User: Which surface of the target does this minibinder cover? The target is a CheW-like domain-containing protein from Carnobacteriaceae.

Target sequence: MQLIVFKLKEHFYGFETENIEEITTTLKETVIPQGPSWTKGLVNLRGQIMTLIDLEIVLNGSSTSKNIWYNNTIIVNREDNPVAFMVGKVIGVTDIDTDQIQMMNEEMNMLVSGYVFAYNEMVSIIELESILIEKEEVS

Starting binder: LSPRRRAIFFASVRAIRELIRILREELGEYLTDYEKAMVDYGDRKVNMFGDDPDLDDYHDALIARLALMHVLGKARERRAQ

Co-folded model of the target and the binder:
Amino acid sequence: MQLIVFKLKEHFYGFETENIEEITTTLKETVIPQGPSWTKGLVNLRGQIMTLIDLEIVLNGSSTSKNIWYNNTIIVNREDNPVAFMVGKVIGVTDIDTDQIQMMNEEMNMLVSGYVFAYNEMVSIIELESILIEKEEVS
Amino acid sequence: LSPRRRAIFFASVRAIRELIRILREELGEYLTDYEKAMVDYGDRKVNMFGDDPDLDDYHDALIARLALMHVLGKARERRAQ
């Protein structure tokens, strides 16, 4: 499997690269009045309008008001429904042997599918599909 | 931290330290370079913890313990061969 590894604040995360369309710098949002806390707003990327999601809020429940950790935007596109994620610094893209993935079955964040060691850090692997389904169904 | 999570944290820190000792002193010849880096990661994490852990420290300790238990299993398997 291939992961993109990135930092949010103090912790390292990975997405599988399969549905990742683009990685870019910070984007300036238009605020959605009374939108969900995990949504920063809407962004326009070359004429495409998409939601900018605060991934720190999604994973950890809160974020600093100024988002000084925000350095990169990861664009995910599933079934012509693009979504943008605010992340910290992107570390790199690496191939992972699935035998190296470690499971912690209890008291885990439901969005974490496993753990792998890469770039001298333990990386929490995030299930993108679970994020997208959860946010659609909670609305 | 709750009293329960605080207790689990300190037990995990003790386990991490013992795992590091075993892996380096008794099983070192059975570790790959990748696994030696995982042991070094565990050592780095345990030395960053203070006496008043927060929820981030708790999760870091569980993850470090998971990593070192994984290495222990691999090293023991190689030694038995």

Advisor: It covers a patch of strands and loops around target Tyr115, Phe117 and Met122, bordered by Glu121, His11 and the stretch from Gln100 to Met104. The second and third helices of the 81-residue binder lie against it. All structures and binding effects here are computed predictions, not experimental measurements.

User: What does R4Y/Y41N do to the starting design?

Advisor: Binder Arg4, in helix 1, grazes target Glu107, while Tyr41, in helix 2, rests against target Phe117, Glu121 and Met122. Computed binding goes down sharply, so the start remains the reference, the best design so far. No reliable pose emerges. Losing the aromatic ring is a plausible cause, though the two mutations are not separated.

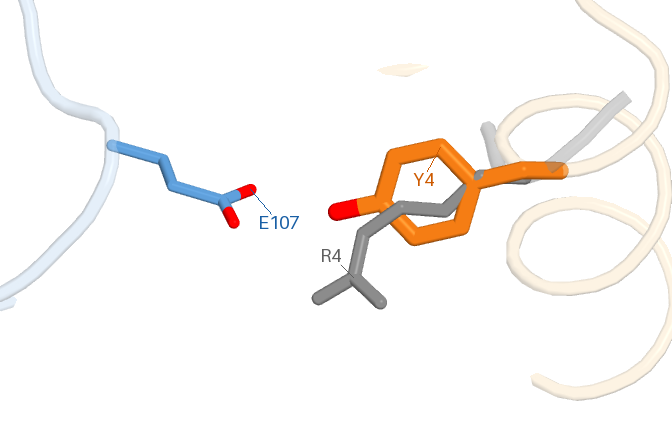
R4Y near target Glu107, overlaid on the reference pose, with the old side chain gray, the new one orange and target residues blue. Each close-up shows one of several predicted models, with close polar atoms joined by dashes; the description keeps to bonds found in a majority of the models.

User: What about A15F/A67M?

Advisor: Binder Ala15 has no stable target contact, and Ala67, in helix 3, sits against target Met122. The pair is predicted to be strongly deleterious, and the binder cannot be placed with confidence. Methionine may crowd the interface, or phenylalanine may disturb the binder's own packing.

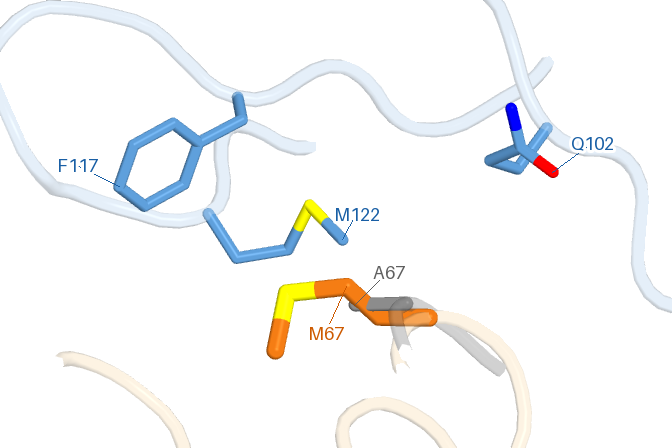
A67M with target Gln102, Phe117 and Met122.

User: And Y34N/R65V?

Advisor: Binder Tyr34, in helix 2, lies against target Gln100 and Phe117 and hydrogen-bonds to the Phe117 backbone. Binder Arg65 makes no lasting contact. Computed binding drops steeply, leaving no dependable pose. Asparagine is probably too short to do the tyrosine's job, although valine, a poor helix former, could contribute.

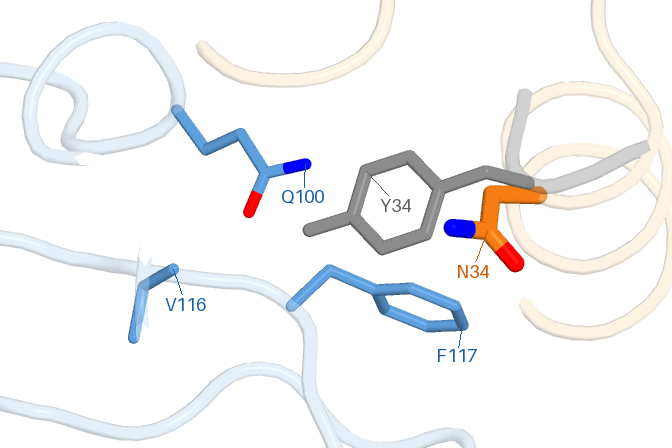
Y34N overlaid on the reference pose, with target Gln100, Val116 and Phe117.

User: How does Y41R/I63Q fare?

Advisor: Binder Tyr41 and Ile63 both touch target Met122, with Tyr41 also covering target Phe117 and Glu121, and Ile63 reaching target Tyr115. The prediction is a large loss of binding, with no clear docking arrangement. Both replacements are more polar, which likely suits this greasy patch poorly.

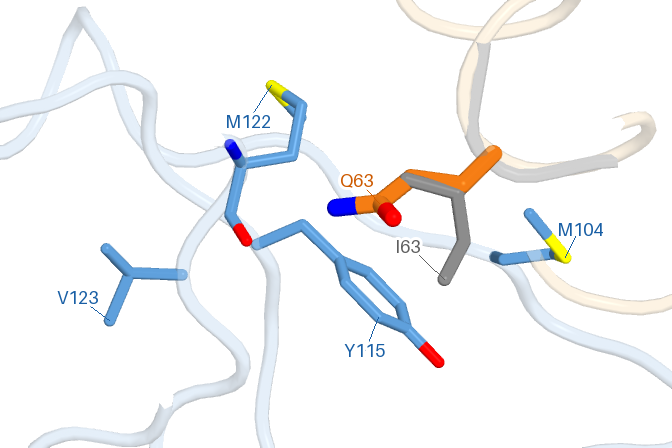
I63Q overlaid on the reference pose, with target Met104, Tyr115 and Met122.

User: What happens with R5Y/L66N?

Advisor: Binder Arg5 has no steady partner on the target, while Leu66, in helix 3, touches target Gln102, Met103, Met104 and Tyr115. This variant is predicted to be beneficial and becomes the reference. Asn66 keeps contact with Met104 and hydrogen-bonds to the Met103 backbone, while Tyr5 stays unengaged. Satisfying a backbone group in that target loop may explain the gain, but neither mutation is tested alone.

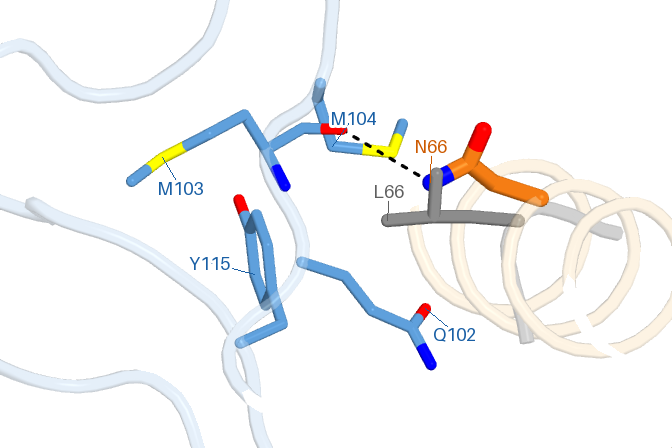
L66N with target Gln102, Met103, Met104 and Tyr115.

User: What does Y41H/A67L do?

Advisor: Binder Tyr41 spans target Phe117, Glu121 and Met122, and Ala67 meets that same methionine. Computed binding falls far below the reference. His41 retains Phe117 and Met122, and Leu67 reaches target Gln102 and Val116 as well as Met122. Binder His70 gains hydrogen bonds to target Asp99 and Gln102, but binder Arg44 loses its salt bridge to target Glu121 and its bond to the target Asn120 backbone. This suggests that the binder shifts to fit the leucine.

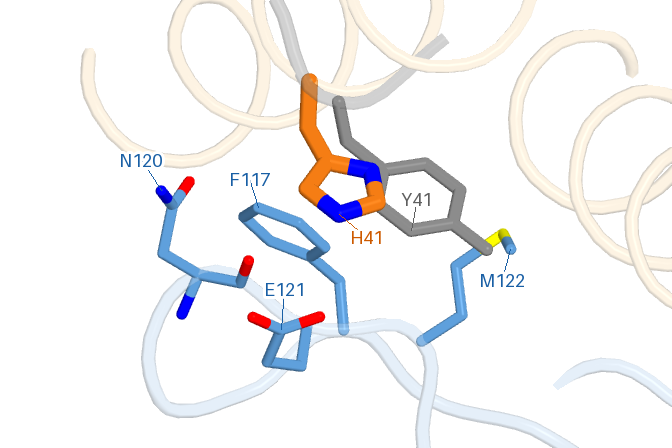
Y41H with target Phe117, Asn120, Glu121 and Met122.

User: And Y41F/L62K?

Advisor: This removes the hydroxyl from binder Tyr41, over target Phe117, Glu121 and Met122, and replaces Leu62, which only brushes target Met104 and Glu106. The pair is predicted to be deleterious. Both new residues keep the same partners, so the contacts do not explain the loss.

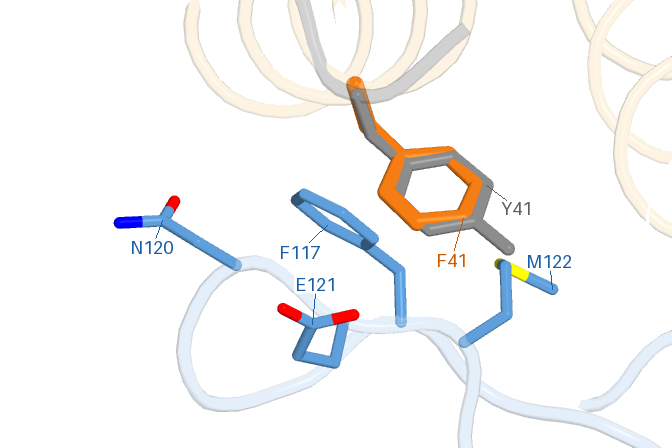
Y41F with target Phe117, Asn120, Glu121 and Met122.

User: What about I63P/A67L?

Advisor: In this reference, binder Ile63 nestles against target Met108, Tyr115 and Met122, and Ala67 also touches Met122. Computed binding goes down a long way, and no trustworthy pose remains. Proline probably distorts helix 3, and leucine may again be too bulky.

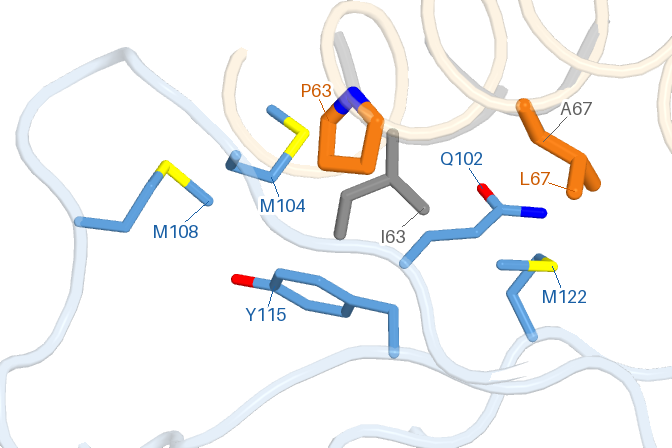
I63P/A67L overlaid on the reference pose, with target Gln102, Met104, Met108, Tyr115 and Met122.

User: What does Y41H do alone?

Advisor: Only the binder ring over target Phe117, Glu121 and Met122 changes. Computed binding goes down, though less than with Y41H/A67L. His41 touches Phe117 and hydrogen-bonds to Glu121 but leaves Met122. Binder Arg44 trades its salt bridge and backbone bond for a different hydrogen bond to target Asn120. Tyrosine seems to cover the patch better, and the comparison implies that A67L adds its own cost.

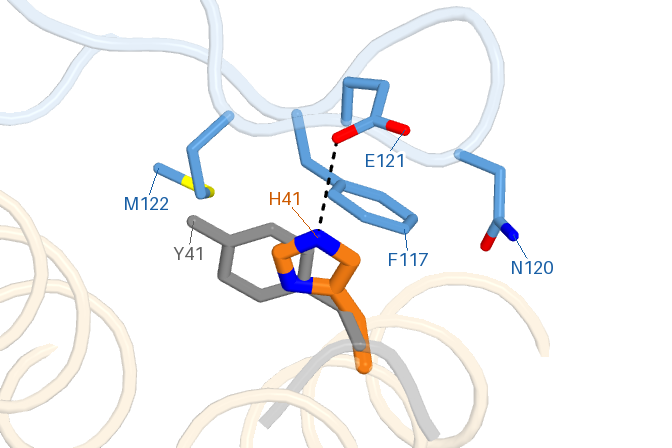
Y41H with target Phe117, Asn120, Glu121 and Met122.

User: How does D60A/M69E compare?

Advisor: Both sit in helix 3, where Asp60 hydrogen-bonds to target His11 and Met69 has no persistent target contact. Computed binding goes up, and both mutations join the reference. Ala60 hardly reaches His11 and Glu69 finds no partner, but the backbone of binder Asp56 now bonds to His11, and binder Leu62 meets target Met108. The helix may settle more comfortably, though the credit cannot be divided.

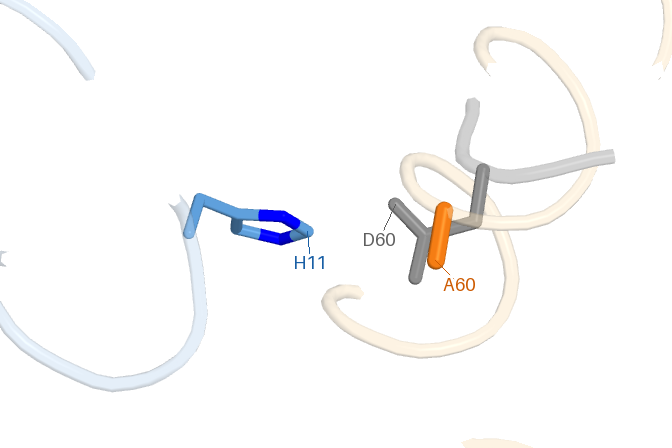
D60A with target His11.

User: And Y34N by itself?

Advisor: Binder Tyr34 still contacts target Gln100 and Phe117 and bonds to the latter's backbone. The mutation is predicted to be deleterious. Asn34 merely skims Phe117, apparently lacking the reach for either the packing or the hydrogen bond.

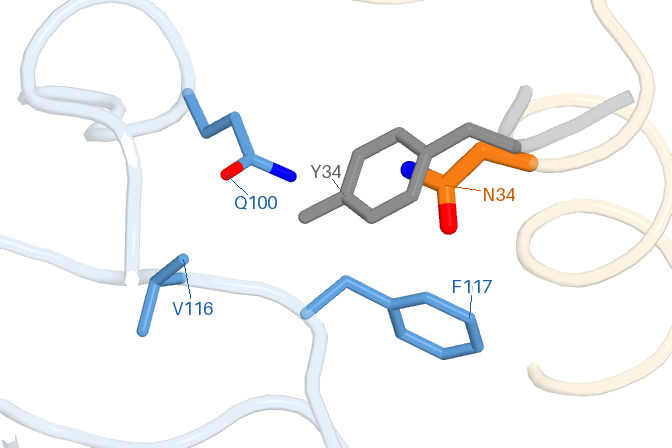
Y34N with target Gln100, Val116 and Phe117.

User: What happens with H70W?

Advisor: Binder His70, in helix 3, leans on target Gln102 and at this stage hydrogen-bonds to the target Met103 backbone. Computed binding rises, and Trp70 is carried forward. It gives up that bond but lies across target Gln100 and Gln102, so the broader ring probably more than repays the loss.

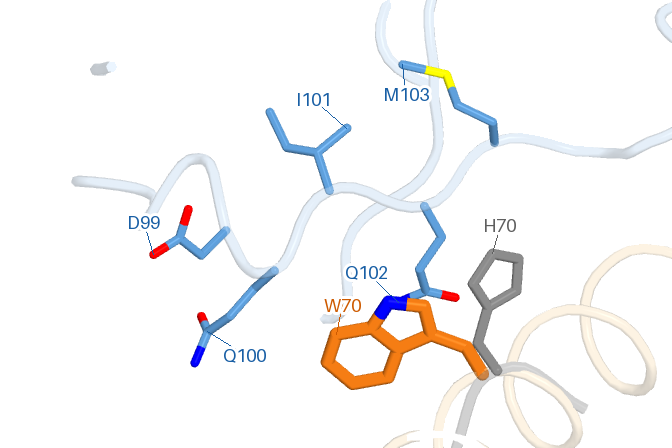
H70W with the target stretch from Asp99 to Met103.

User: What about A37S/D56G?

Advisor: Binder Ala37 touches target Phe117, and Asp56 both rests against and hydrogen-bonds to target His11. The predicted effect is deleterious. Ser37 keeps its contact, but Gly56 only grazes target His11 and Asn60, and a salt bridge from binder Lys45 to target Glu121 disappears. A looser hold on His11 is a likely factor, though glycine's flexibility or serine's polarity could also matter.

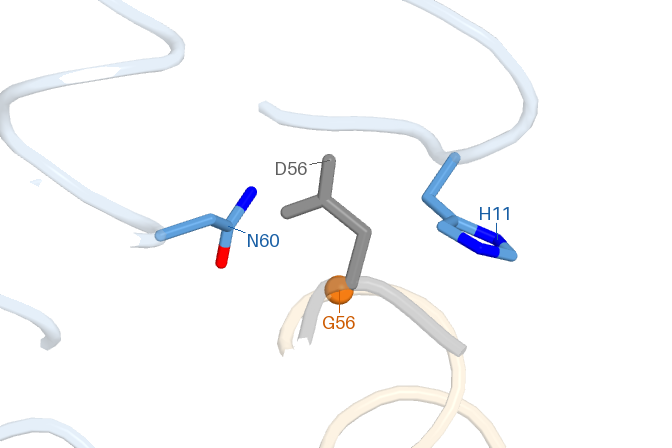
D56G with target His11 and Asn60, the reference binder overlaid on the new pose.

User: How does N66H fare?

Advisor: Binder Asn66 bonds to the backbone of target Met103 and touches target Met104. With histidine, computed binding goes down. The backbone bond survives, but the side chain lies against target Gln102 instead of Met104. The hydrogen bond alone seems insufficient, and the compact amide may fit this loop better.

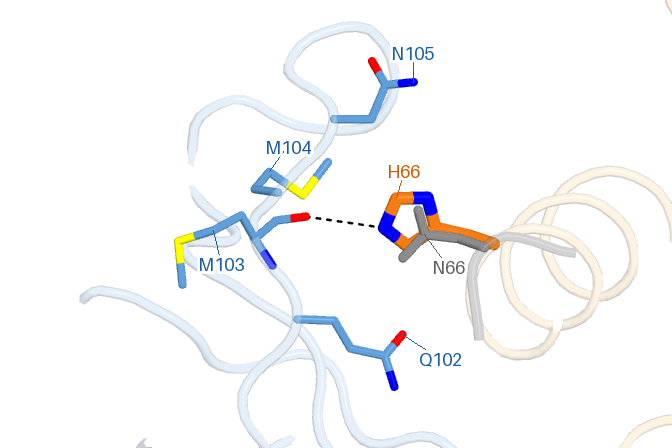
N66H with target Gln102, Met103, Met104 and Asn105.

User: And R44E/L62Y?

Advisor: Binder Arg44 pairs with target Glu121 and bonds to the target Asn120 backbone, while Leu62 now only skims target Met104. This variant is predicted to be deleterious. Glu44 loses both interactions. Tyr62 gains packing with target Met104 and Met108 and a bond to the target Glu106 backbone, and binder Ile63 also reaches Met104. Putting a negative charge near Glu121 may outweigh those additions.

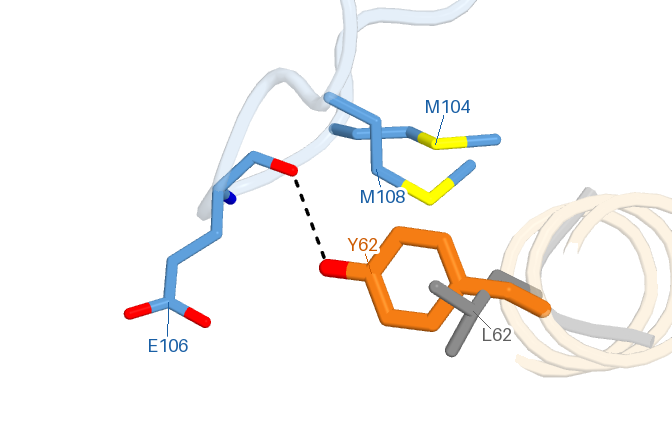
L62Y with target Met104, Glu106 and Met108.

User: What does I63M do?

Advisor: Binder Ile63 sits against target Tyr115 and Met122. Computed binding declines. Met63 keeps both partners and adds target Met104, so lost contacts are not the explanation. A flexible methionine may cost more to hold in place than a branched isoleucine.

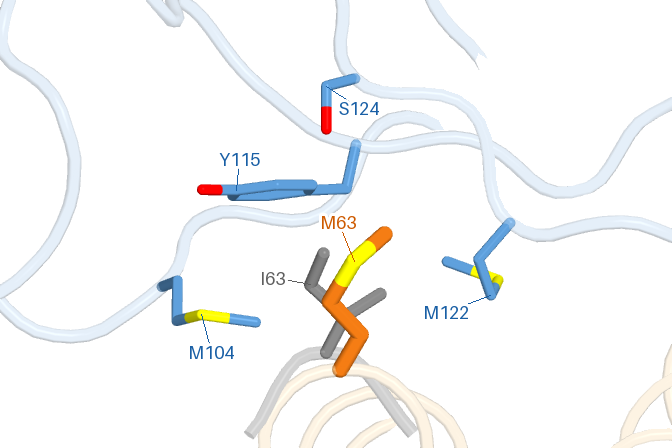
I63M with target Met104, Tyr115, Met122 and Ser124.

User: What about Y34L?

Advisor: Binder Tyr34 supplies packing against target Gln100 and Phe117, plus the bond to the Phe117 backbone. Leucine is predicted to be severely deleterious, and the binder's placement becomes uncertain. Together with Y34N, this suggests that the site favors tyrosine's combination of a long, flat ring and a hydroxyl over polarity or hydrophobicity alone.

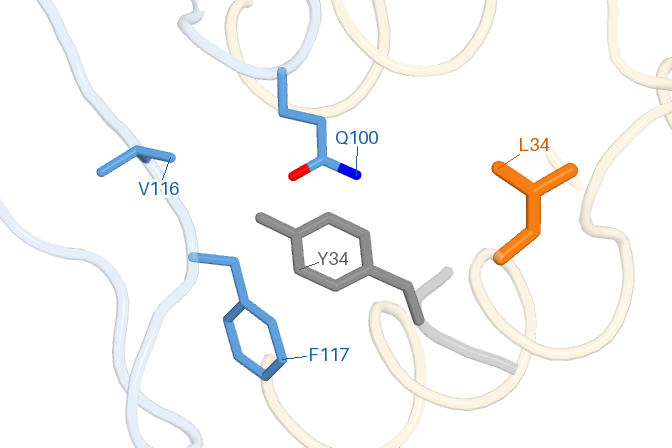
Y34L overlaid on the reference pose, with target Gln100, Val116 and Phe117.

User: How does M38Q/D56E compare?

Advisor: Binder Met38 lies against target Phe117, and Asp56 holds target His11 through packing and a hydrogen bond. Computed binding goes down sharply. Gln38 still meets Phe117. Glu56 touches His11 without the hydrogen bond and forms a salt bridge with target Lys9, but comes close to target Glu10. Charge repulsion, the missing bond and a polar amide on Phe117 could each contribute.

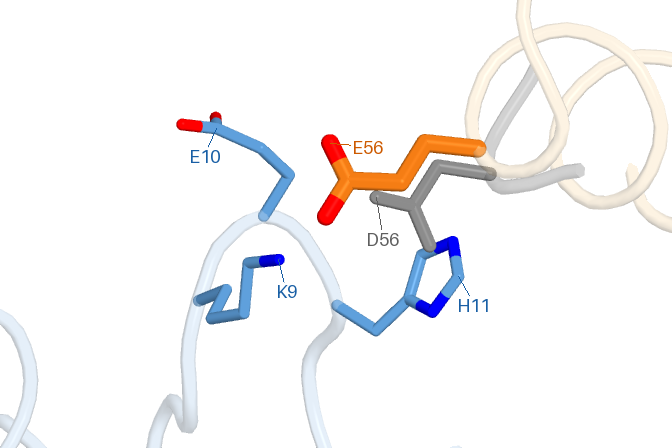
D56E with target Lys9, Glu10 and His11.

User: Which design comes out best overall?

Advisor: The one carrying R5Y/D60A/L66N/M69E/H70W. Its computed binding is far above that of the start, and its interface is predicted with confidence.

Final binder: LSPRYRAIFFASVRAIRELIRILREELGEYLTDYEKAMVDYGDRKVNMFGDDPDLDDYHAALIARNALEWVLGKARERRAQ

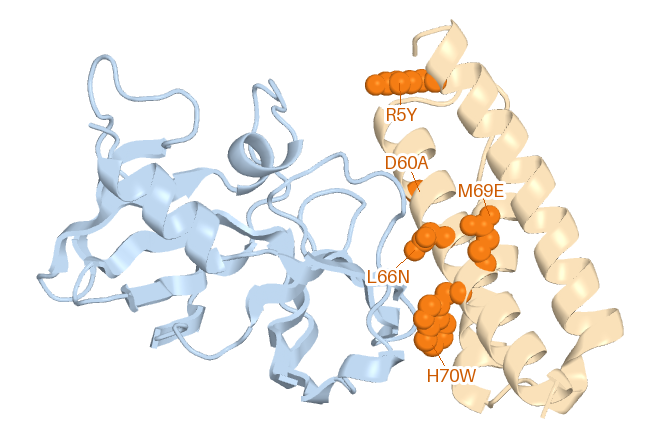
The final complex, with the target pale blue, the binder pale orange and side chains that differ from the start as orange spheres.

User: So what does this target want from a binder?

Advisor: The predictions favor aromatic and nonpolar cover over target Phe117, Tyr115 and Met122. On the binder, that means tyrosines at 34 and 41, Ala37 and Met38 beside them, a branched Ile63 and a small Ala67. Along the target's Gln100 to Met104 stretch, they favor a broad Trp70 and a compact Asn66 that bonds to the backbone. At the rim, binder Arg44 and Lys45 complement target Glu121, and the short binder Asp56 engages target His11.

They disfavor smaller residues in place of either tyrosine, extra bulk at 67, methionine at 63 and histidine at 66. With less certainty, because the evidence comes from paired mutations, they also argue against polar groups on the hydrophobic patch, proline or glycine in helix 3, and acidic side chains reaching toward target Glu10 or Glu121.